The starting design is a 75-residue minibinder with three helices, and its target is a transcriptional regulator of the ArsR family.

Starting design: SGYSQDFFAALMLAWFLAKLVVDRGIKATDDQFVDSAMQIIRQVYPDLTPRELRVLRRETRRLFRRAKRQKREAQ

Target: MTVIPALTPDQLSLLADAFRLLGDPTRLRIVMHCMDGPRSVGAIACELGLSQPLVSHHLRLLRTARLLRAVRQARHVFYTVSDHHISHMIADLAAHMAEKTTDQDAAQHP

Backbone model:
């Protein structure tokens, strides 16, 4: 990794696994939704139009991969992005992909 | 016939690496970055097809150039 800053083999493997999980559109939507602030399973399911069992399944995968963390507050569990570096990376990539579309839309309207 | 989830994961990794190199001010030619990034991508996503790898190499170069442009425009 002469040009790219050193990541340990473990860090690289974890990062690669995390991106593999984010390659699923449903999981990506869930993560992006949690970037706006902590969310419960019910809120995510309601706002994204998904069943709670499906959201719970994806949240388990995302937590195991350390993309999200669970925070218990009173009787509720909330999910948020584990690390601001992950949040910034996802936001940057999303903006990059949208930038290509914006360039084509010149003047904000065709 | 379409692109795998690993292909999209590799695009995310390529963008992450491009931003990392550019934001850290590391000097690298396009070829130096692309060769290094593709070595990492092949290592961590060994099931990518030759077609996917060819497309990824092209897109990785475009992402690096875009990251450099974004850095210049932010200054």
């Amino acid at each position: 990794m002469t040009v790219i800053p050193a990541l340990t083999p473990d860090q690289l493997s974890l990062l690669a696994d995390a991106f593999r999980l984010l390659g699923d559109p449903t999981r990506l939507r869930i993560v992006m939704h949690c970037m706006d602030g902590p969310r419960s399973v019910g809120a995510i399911a309601c706002e994204l139009g998904l069943s709670q069992p499906l959201v719970s399944h994806h949240l388990r995968l995302l937590r195991t991969a350390r993309l999200l963390r669970a925070v218990r507050q009173a009787r509720h569990v909330f999910y948020t992005v584990s690390d601001h570096h992950i949040s910034h990376m996802i936001a940057d990539l999303a903006a990059h992909m949208a930038e290509k579309t914006t360039d084509q839309d010149a003047a904000q309207h065709p | 016939s379409g692109y795998s989830q690993d292909f999209f994961a590799a695009l995310m990794l390529a963008w992450f690496l491009a931003k990392l190199v550019v934001d850290r001010g590391i000097k690298a030619t396009d070829d130096q970055f692309v060769d290094s990034a593709m070595q990492i991508i092949r290592q961590v996503y060994p099931d990518l097809t030759p077609r996917e790898l060819r497309v990824l190499r092209r897109e990785t170069r475009r992402l690096f150039r875009r990251a450099k442009r974004q850095k210049r425009e932010a200054q």

The binder's first helix lays Ala9, Met12, Leu13 and Phe16 around target Phe19. Its second helix and nearby loops meet the target's N-terminal tail and the helix that follows, while its third helix reaches target His96 and Glu99. All structures and outcomes here are computed, with no affinity measurements behind them. Each mutant is made from, and compared with, the best binder so far, called the template.

## Mutant 1

Binder Ile26, in a loop, rests on target Pro5, and Gln32, in helix 2, grazes target Val3. What follows from glutamine in place of Ile26 and tyrosine in place of Gln32?

Prediction: The pair is predicted to be tolerated, without gain, so the template stays. Tyr32 lies against target Val3 while Gln26 only brushes the tail, so a gain and a loss may cancel.

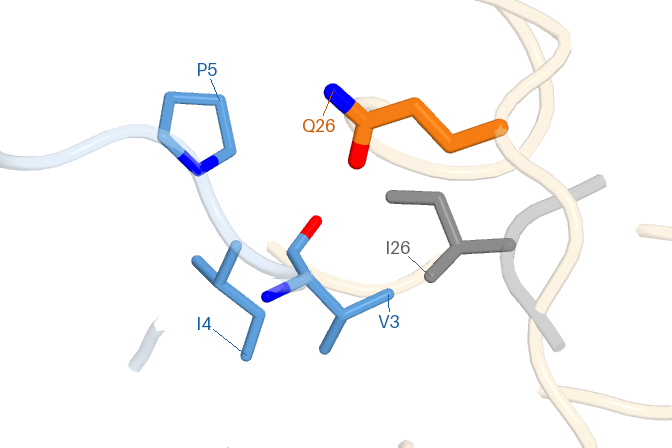
Glutamine (orange) in place of Ile26 (gray), with target Val3, Ile4 and Pro5 (blue). The close-ups each come from a single predicted structure, whose polar contacts are dashed; the description keeps to bonds found in a majority of the models.

## Mutant 2

Binder Phe16, in helix 1, contacts target Leu15, Phe19 and Met89; Ile40, in helix 2, contacts target Met1, Ile4 and Leu12. How do methionine in place of Phe16 and phenylalanine in place of Ile40 fare?

Prediction: They are computed to be highly unfavorable. The binder cannot be placed reliably, leaving its contacts unknown. Reshaping two hydrophobic anchors at once may spoil the fit.

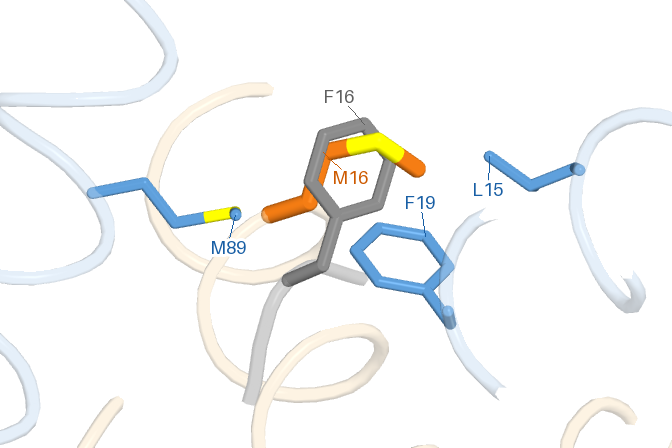
Methionine in place of Phe16, with target Leu15, Phe19 and Met89.

## Mutant 3

Binder Ala9 sits against target Phe19 and Arg20, and Phe33, in helix 2, against target Ile4. What happens with isoleucine in place of Ala9 and valine in place of Phe33?

Prediction: A much weaker binder is expected, and no trustworthy complex emerges. Isoleucine may crowd a close approach between helices, or valine may leave a cavity.

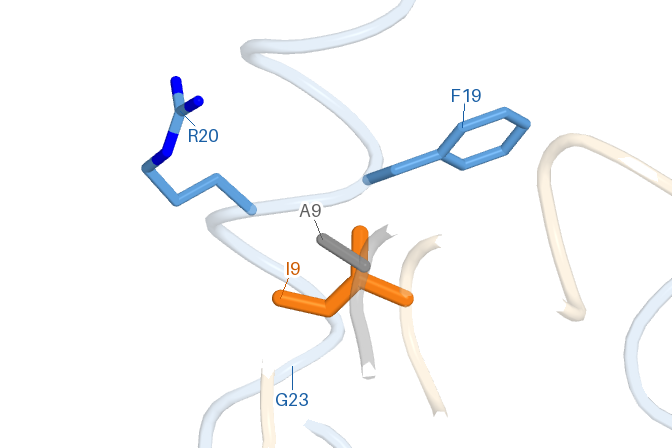
Isoleucine in place of Ala9, with target Phe19, Arg20 and Gly23.

## Mutant 4

Binder Trp15, in helix 1, lies on target Asp92 and Leu93, whereas Arg62, in helix 3, has no lasting partner. What comes of tyrosine in place of Trp15 and serine in place of Arg62?

Prediction: This mutant is superior by the score and becomes the template. Tyr15 meets target Met89 and Asp92, and Ser62 skims target His96. Binder Glu59 gains a hydrogen bond to that histidine as Arg66 loses one, and binder Leu63 reaches target Leu93. Helix 3 may settle better, though neither mutation can be credited alone.

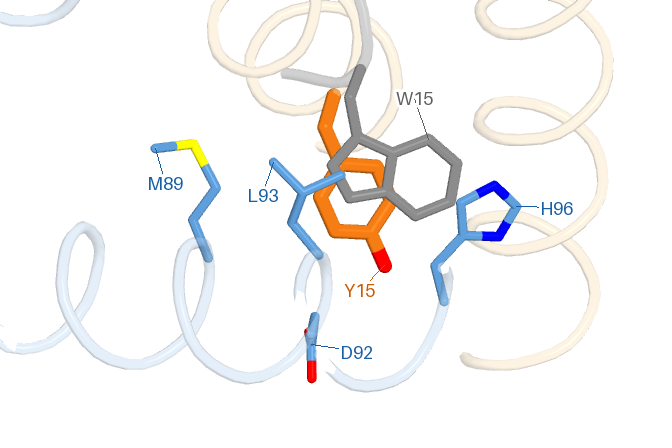
Tyrosine in place of Trp15, with target Met89, Asp92, Leu93 and His96.

## Mutant 5

Binder Tyr15 touches target Met89 and Asp92, and Ser36, in helix 2, touches target Ile4. What about tryptophan in place of Tyr15 and threonine in place of Ser36?

Prediction: The combination is computed to be unfavorable. Both positions keep their partners, and binder Ala28 leaves target Val3, which hardly explains the decline.

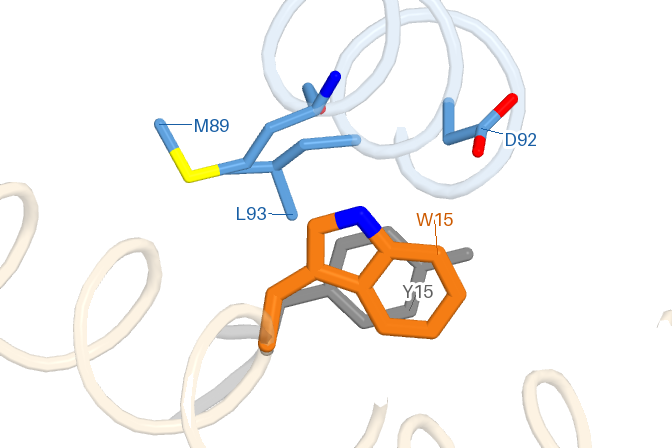
Tryptophan in place of Tyr15, with target Met89, Asp92 and Leu93.

## Mutant 6

Binder Tyr15 still meets target Met89 and Asp92, while Phe16 covers target Leu15 and Phe19. How does tryptophan in place of Tyr15 do alongside isoleucine in place of Phe16?

Prediction: The result is far inferior by the score. Trp15 keeps the same partners, but Ile16 trades target Leu15 for Met89. A short, branched side chain probably fills this patch less well than a ring.

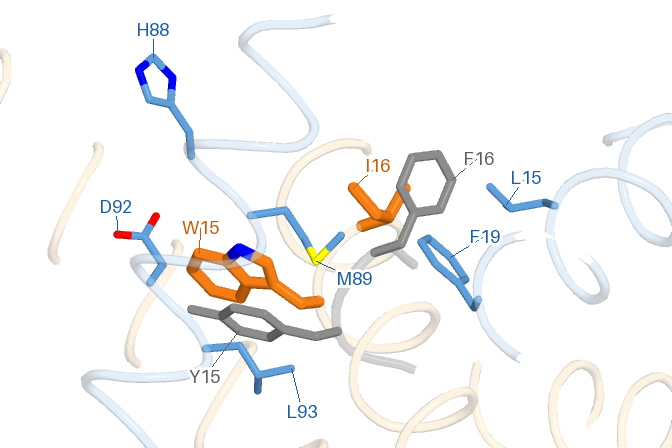
Tryptophan in place of Tyr15 and isoleucine in place of Phe16, with target Leu15, Phe19, Met89 and Asp92.

## Mutant 7

In helix 1, binder Gln5 hydrogen-bonds to the backbone of target Arg20 and contacts target Gly23 and Asp24; Leu13 leans on target Phe19. What results from threonine in place of Gln5 and valine in place of Leu13?

Prediction: Weaker binding is expected. Thr5 retains only target Gly23, and Val13 still touches target Phe19. The lost hydrogen bond may matter, as may the poorer helix propensity of both beta-branched residues.

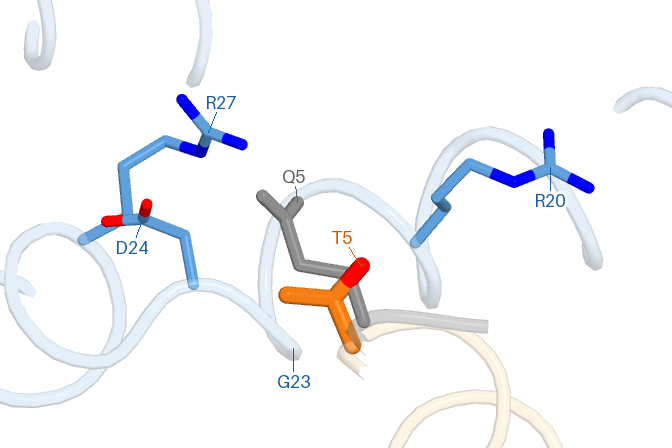
Threonine in place of Gln5, with target Arg20, Gly23, Asp24 and Arg27.

## Mutant 8

Binder Leu13 contacts target Phe19, and the loop residue Ala28 contacts target Val3. What do valine in place of Leu13 and arginine in place of Ala28 bring?

Prediction: They are predicted to be damaging. Val13 keeps its partner, but Arg28 scarcely reaches target Val3. A long, charged residue may suit that nonpolar spot poorly, although Val13, shared with the previous mutant, is also suspect.

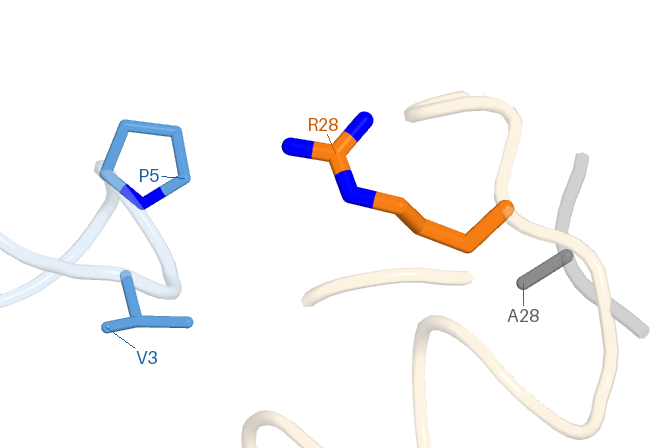
Arginine in place of Ala28, with target Val3 and Pro5.

## Mutant 9

Binder Leu11, in helix 1, only grazes target Leu93, as Gln70, in helix 3, does target Asp92. What is the effect of arginine in place of Leu11 and asparagine in place of Gln70?

Prediction: It is computed to be strongly unfavorable. Neither new residue holds a target contact, and binder Val44, Glu59 and Leu63 each lose an interaction. Leu11 may support the binder's own helix packing, which a charge could disturb.

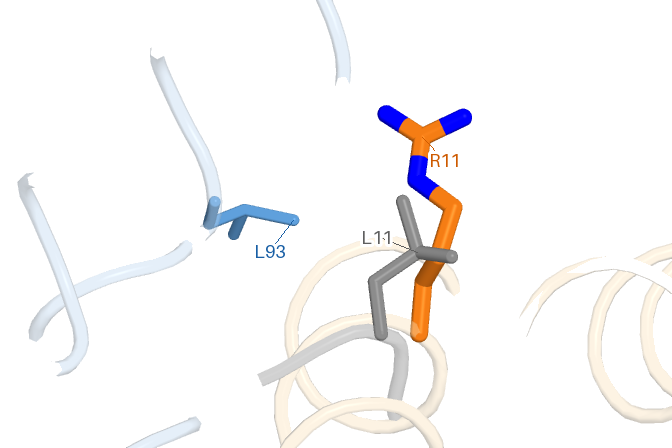
Arginine in place of Leu11, with target Leu93.

## Mutant 10

Binder Ser36 touches target Ile4. Tyr45, in a binder loop, lies on target Ala16 and Arg20, hydrogen-bonding to the alanine's backbone. How do glutamate in place of Ser36 and phenylalanine in place of Tyr45 compare?

Prediction: The mutant is about level by the score and is not kept. Glu36 hydrogen-bonds to the backbone of target Val3 and Ile4, while Phe45 preserves the packing without the hydroxyl's bond. These changes may offset each other.

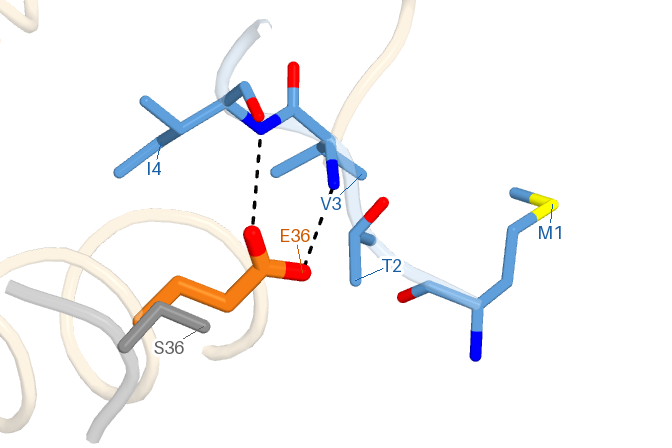
Glutamate in place of Ser36, with target Met1, Thr2, Val3 and Ile4.

## Mutant 11

Binder Leu13 meets target Phe19, and Ile40 meets target Ile4 and Leu12. What follows from tyrosine in place of Leu13 and proline in place of Ile40?

Prediction: This is expected to be a weaker binder. Tyr13 spreads across target Leu15, Ala16 and Phe19, but Pro40 loses hold of the target and binder Val44 leaves target Leu12. Proline probably distorts helix 2.

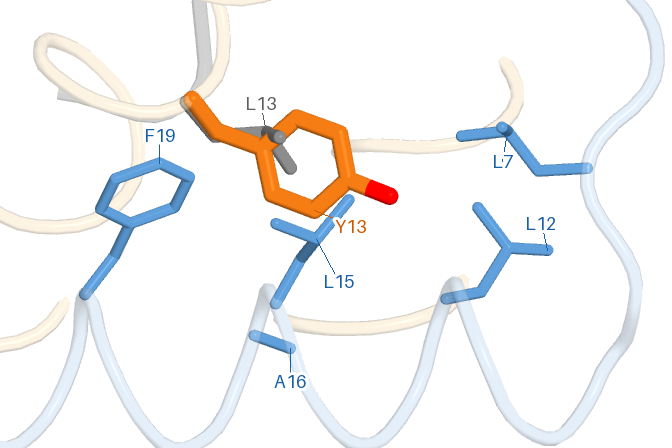
Tyrosine in place of Leu13, with target Leu15, Ala16 and Phe19.

## Mutant 12

Binder Ser36 touches target Ile4. Further along helix 2, Val44 contacts target Leu12 and Ala16, its backbone hydrogen-bonding to target Arg20. What happens with threonine in place of Ser36 and histidine in place of Val44?

Prediction: The pair is predicted to be advantageous, and both enter the template. His44 keeps valine's contacts and adds packing and a hydrogen bond with target Ser13, while Thr36 meets target Met1. Histidine's longer, polar side chain plausibly suits this edge of the hydrophobic patch, though its effect is not isolated.

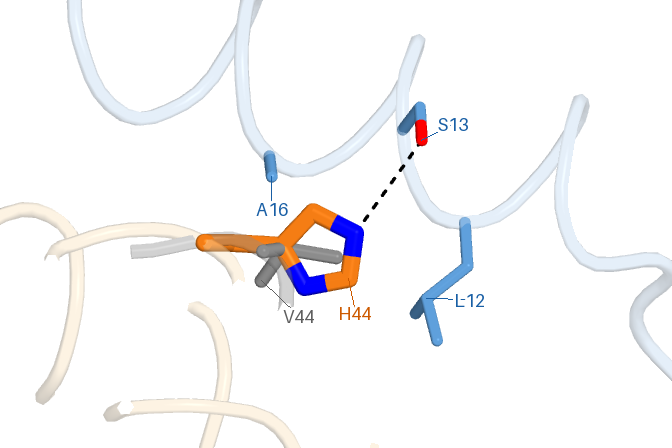
Histidine in place of Val44, with target Leu12, Ser13 and Ala16.

## Mutant 13

Binder Tyr15 now contacts target Met89, Asp92 and Leu93, hydrogen-bonding to the aspartate; Lys19, a turn away, has no stable partner. What comes of tryptophan in place of Tyr15 and histidine in place of Lys19?

Prediction: Computed to be favorable, this mutant becomes the template. Trp15 keeps those interactions and adds target His88, while His19 brushes target Asp92. The larger ring may cover this helix better, but tryptophan also appears in inferior mutants, so any benefit seems to depend on its surroundings.

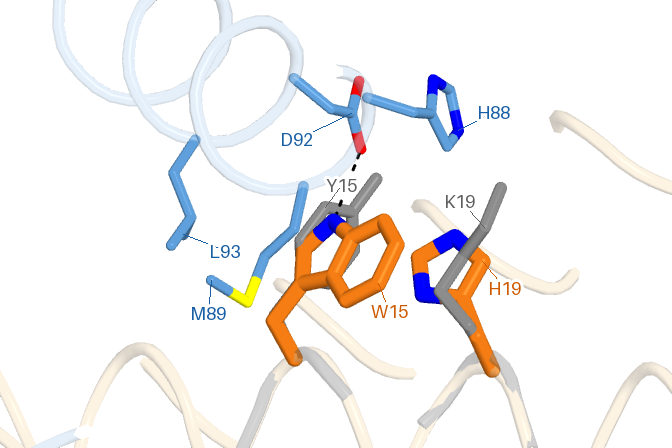
Tryptophan in place of Tyr15 and histidine in place of Lys19, with target His88, Met89, Asp92 and Leu93.

## Mutant 14

Binder Phe16 nestles among target Leu7, Leu15 and Phe19, and Arg24, late in helix 1, skims target Pro5. How do isoleucine in place of Phe16 and leucine in place of Arg24 fare?

Prediction: By the score, the mutant is inferior. Ile16 touches target Phe19 and Met89 but neither leucine, Leu24 grazes target Ala6, and packing on the tail thins. Again, the ring's reach appears useful.

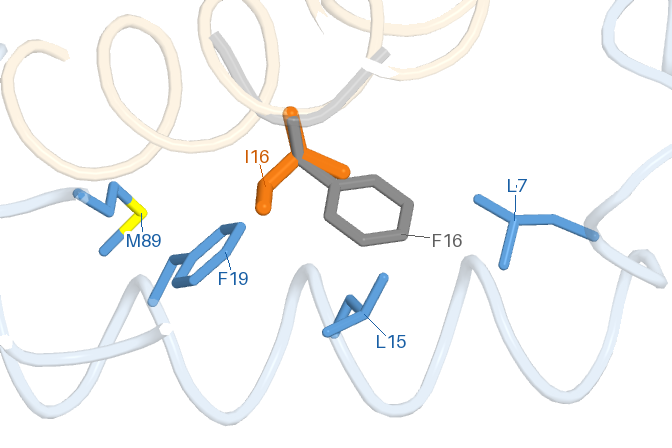
Isoleucine in place of Phe16, with target Leu7, Leu15, Phe19 and Met89.

## Mutant 15

In helix 1, binder Phe8 brushes target Gly23, and Met12 fits among target Phe19, Leu22, Met89 and Leu93. What about histidine in place of Phe8 and tryptophan in place of Met12?

Prediction: The mutations are predicted to be severely damaging. Yet His8 rests on target Gly23, and Trp12 adds target Leu28 and Ile90. The contacts do not explain the drop; a rigid indole may strain a pocket that accommodates flexible methionine.

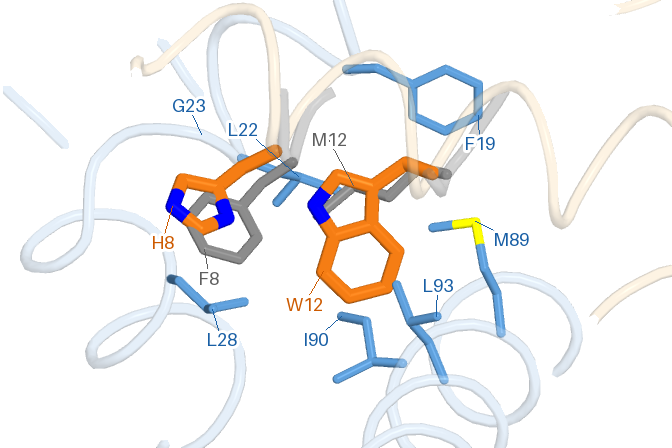
Tryptophan in place of Met12 and histidine in place of Phe8, with target Phe19, Leu22, Gly23, Leu28 and Ile90.

## Mutant 16

Binder Ile26 lies on target Pro5, and Ser62 just reaches target His96. What results from valine in place of Ile26 and arginine in place of Ser62?

Prediction: The change is computed to be neutral, and the template stands. Val26 contacts target Val3 and Pro5, and Arg62 lies against target His96. These peripheral contacts seem to add little.

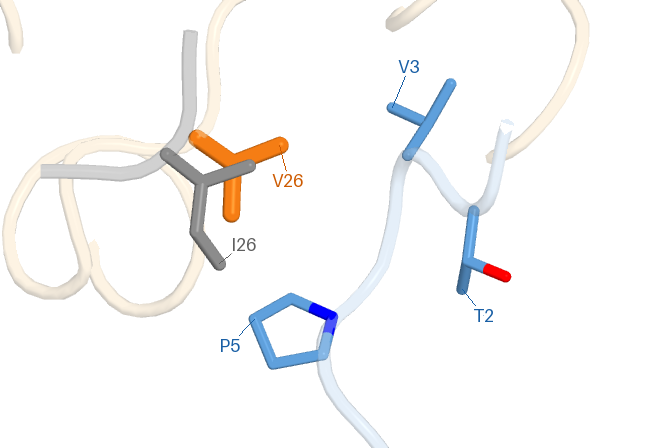
Valine in place of Ile26, with target Thr2, Val3 and Pro5.

## Mutant 17

Binder Trp15 spans target His88, Met89, Asp92 and Leu93, and Leu63, in helix 3, contacts target Leu93 and His96. What do valine in place of Trp15 and asparagine in place of Leu63 bring?

Prediction: A far weaker binder is expected. Val15 hardly reaches target Asp92 and Leu93, and Asn63 exchanges leucine's packing for a hydrogen bond to target His96. That bond probably cannot repay the lost hydrophobic cover.

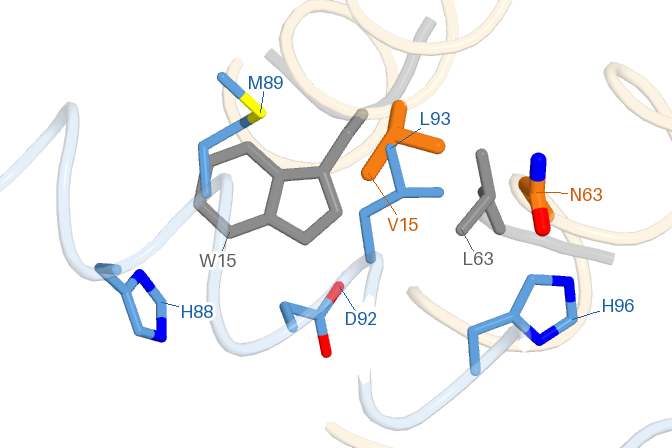
Valine in place of Trp15 and asparagine in place of Leu63, with target His88, Met89, Asp92, Leu93 and His96.

## Mutant 18

Binder Thr36 now touches target Val3 and Ile4, and His44 lies along target Leu12, Ser13 and Ala16. What is the effect of aspartate in place of Thr36 and alanine in place of His44?

Prediction: The pair is predicted to be tolerated, with no gain, and is not kept. Asp36 hydrogen-bonds to the backbone of target Val3. Ala44 retains target Leu12 and the backbone bond to target Arg20. A better hold on the tail may balance the lost packing.

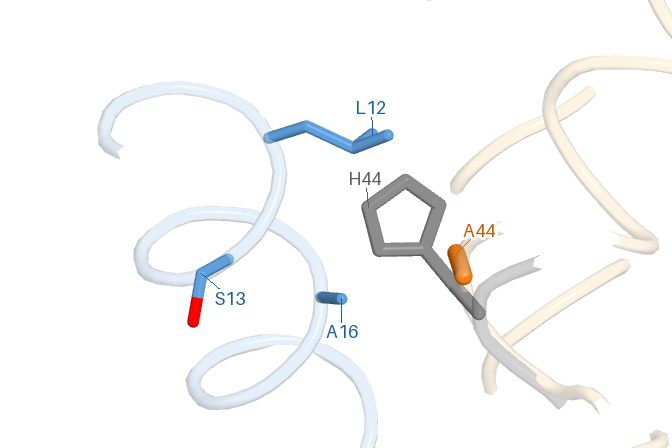
Alanine in place of His44, with target Leu12, Ser13 and Ala16.

## The final design

Mutant 13 is the best overall, far superior to the start by the score. It carries histidine in place of Lys19, threonine in place of Ser36, histidine in place of Val44 and serine in place of Arg62, with Trp15 restored.

Final design: SGYSQDFFAALMLAWFLAHLVVDRGIKATDDQFVDTAMQIIRQHYPDLTPRELRVLRRETRSLFRRAKRQKREAQ

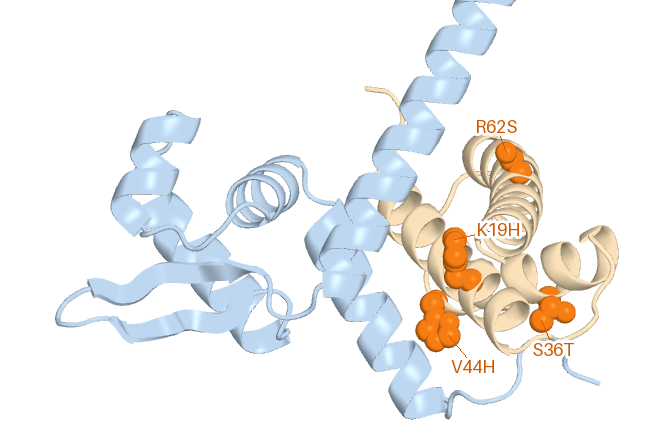
The final complex, with the target pale blue, the binder pale orange and side chains that differ from the start as orange spheres.

Because the mutations come in pairs, preferences at single positions are inferences. The predictions favor a closely fitted hydrophobic face on binder helix 1 around target Phe19: small Ala9, flexible Met12, leucine at 13 and aromatic Phe16. They also favor a large aromatic at binder position 15 and a nonpolar Leu63 against the target helix running through His88 to His96, with binder Ile40 covering target Leu12.

Polar contacts frame this core. Binder Gln5 and Asp6 engage target Arg20, and binder Glu59, Arg66 and Gln70 engage target Asp92, His96, Glu99 and Lys100. Binder positions 26, 36, 44, 45 and 62 allow more variety, and an acidic residue at 36 can hydrogen-bond to the backbone of the target's tail.

The predictions argue against extra bulk at binder positions 9 and 12, beta-branched replacements along the contact face of helix 1, a charge at 11, proline within helix 2, and trading hydrophobic cover for a hydrogen bond.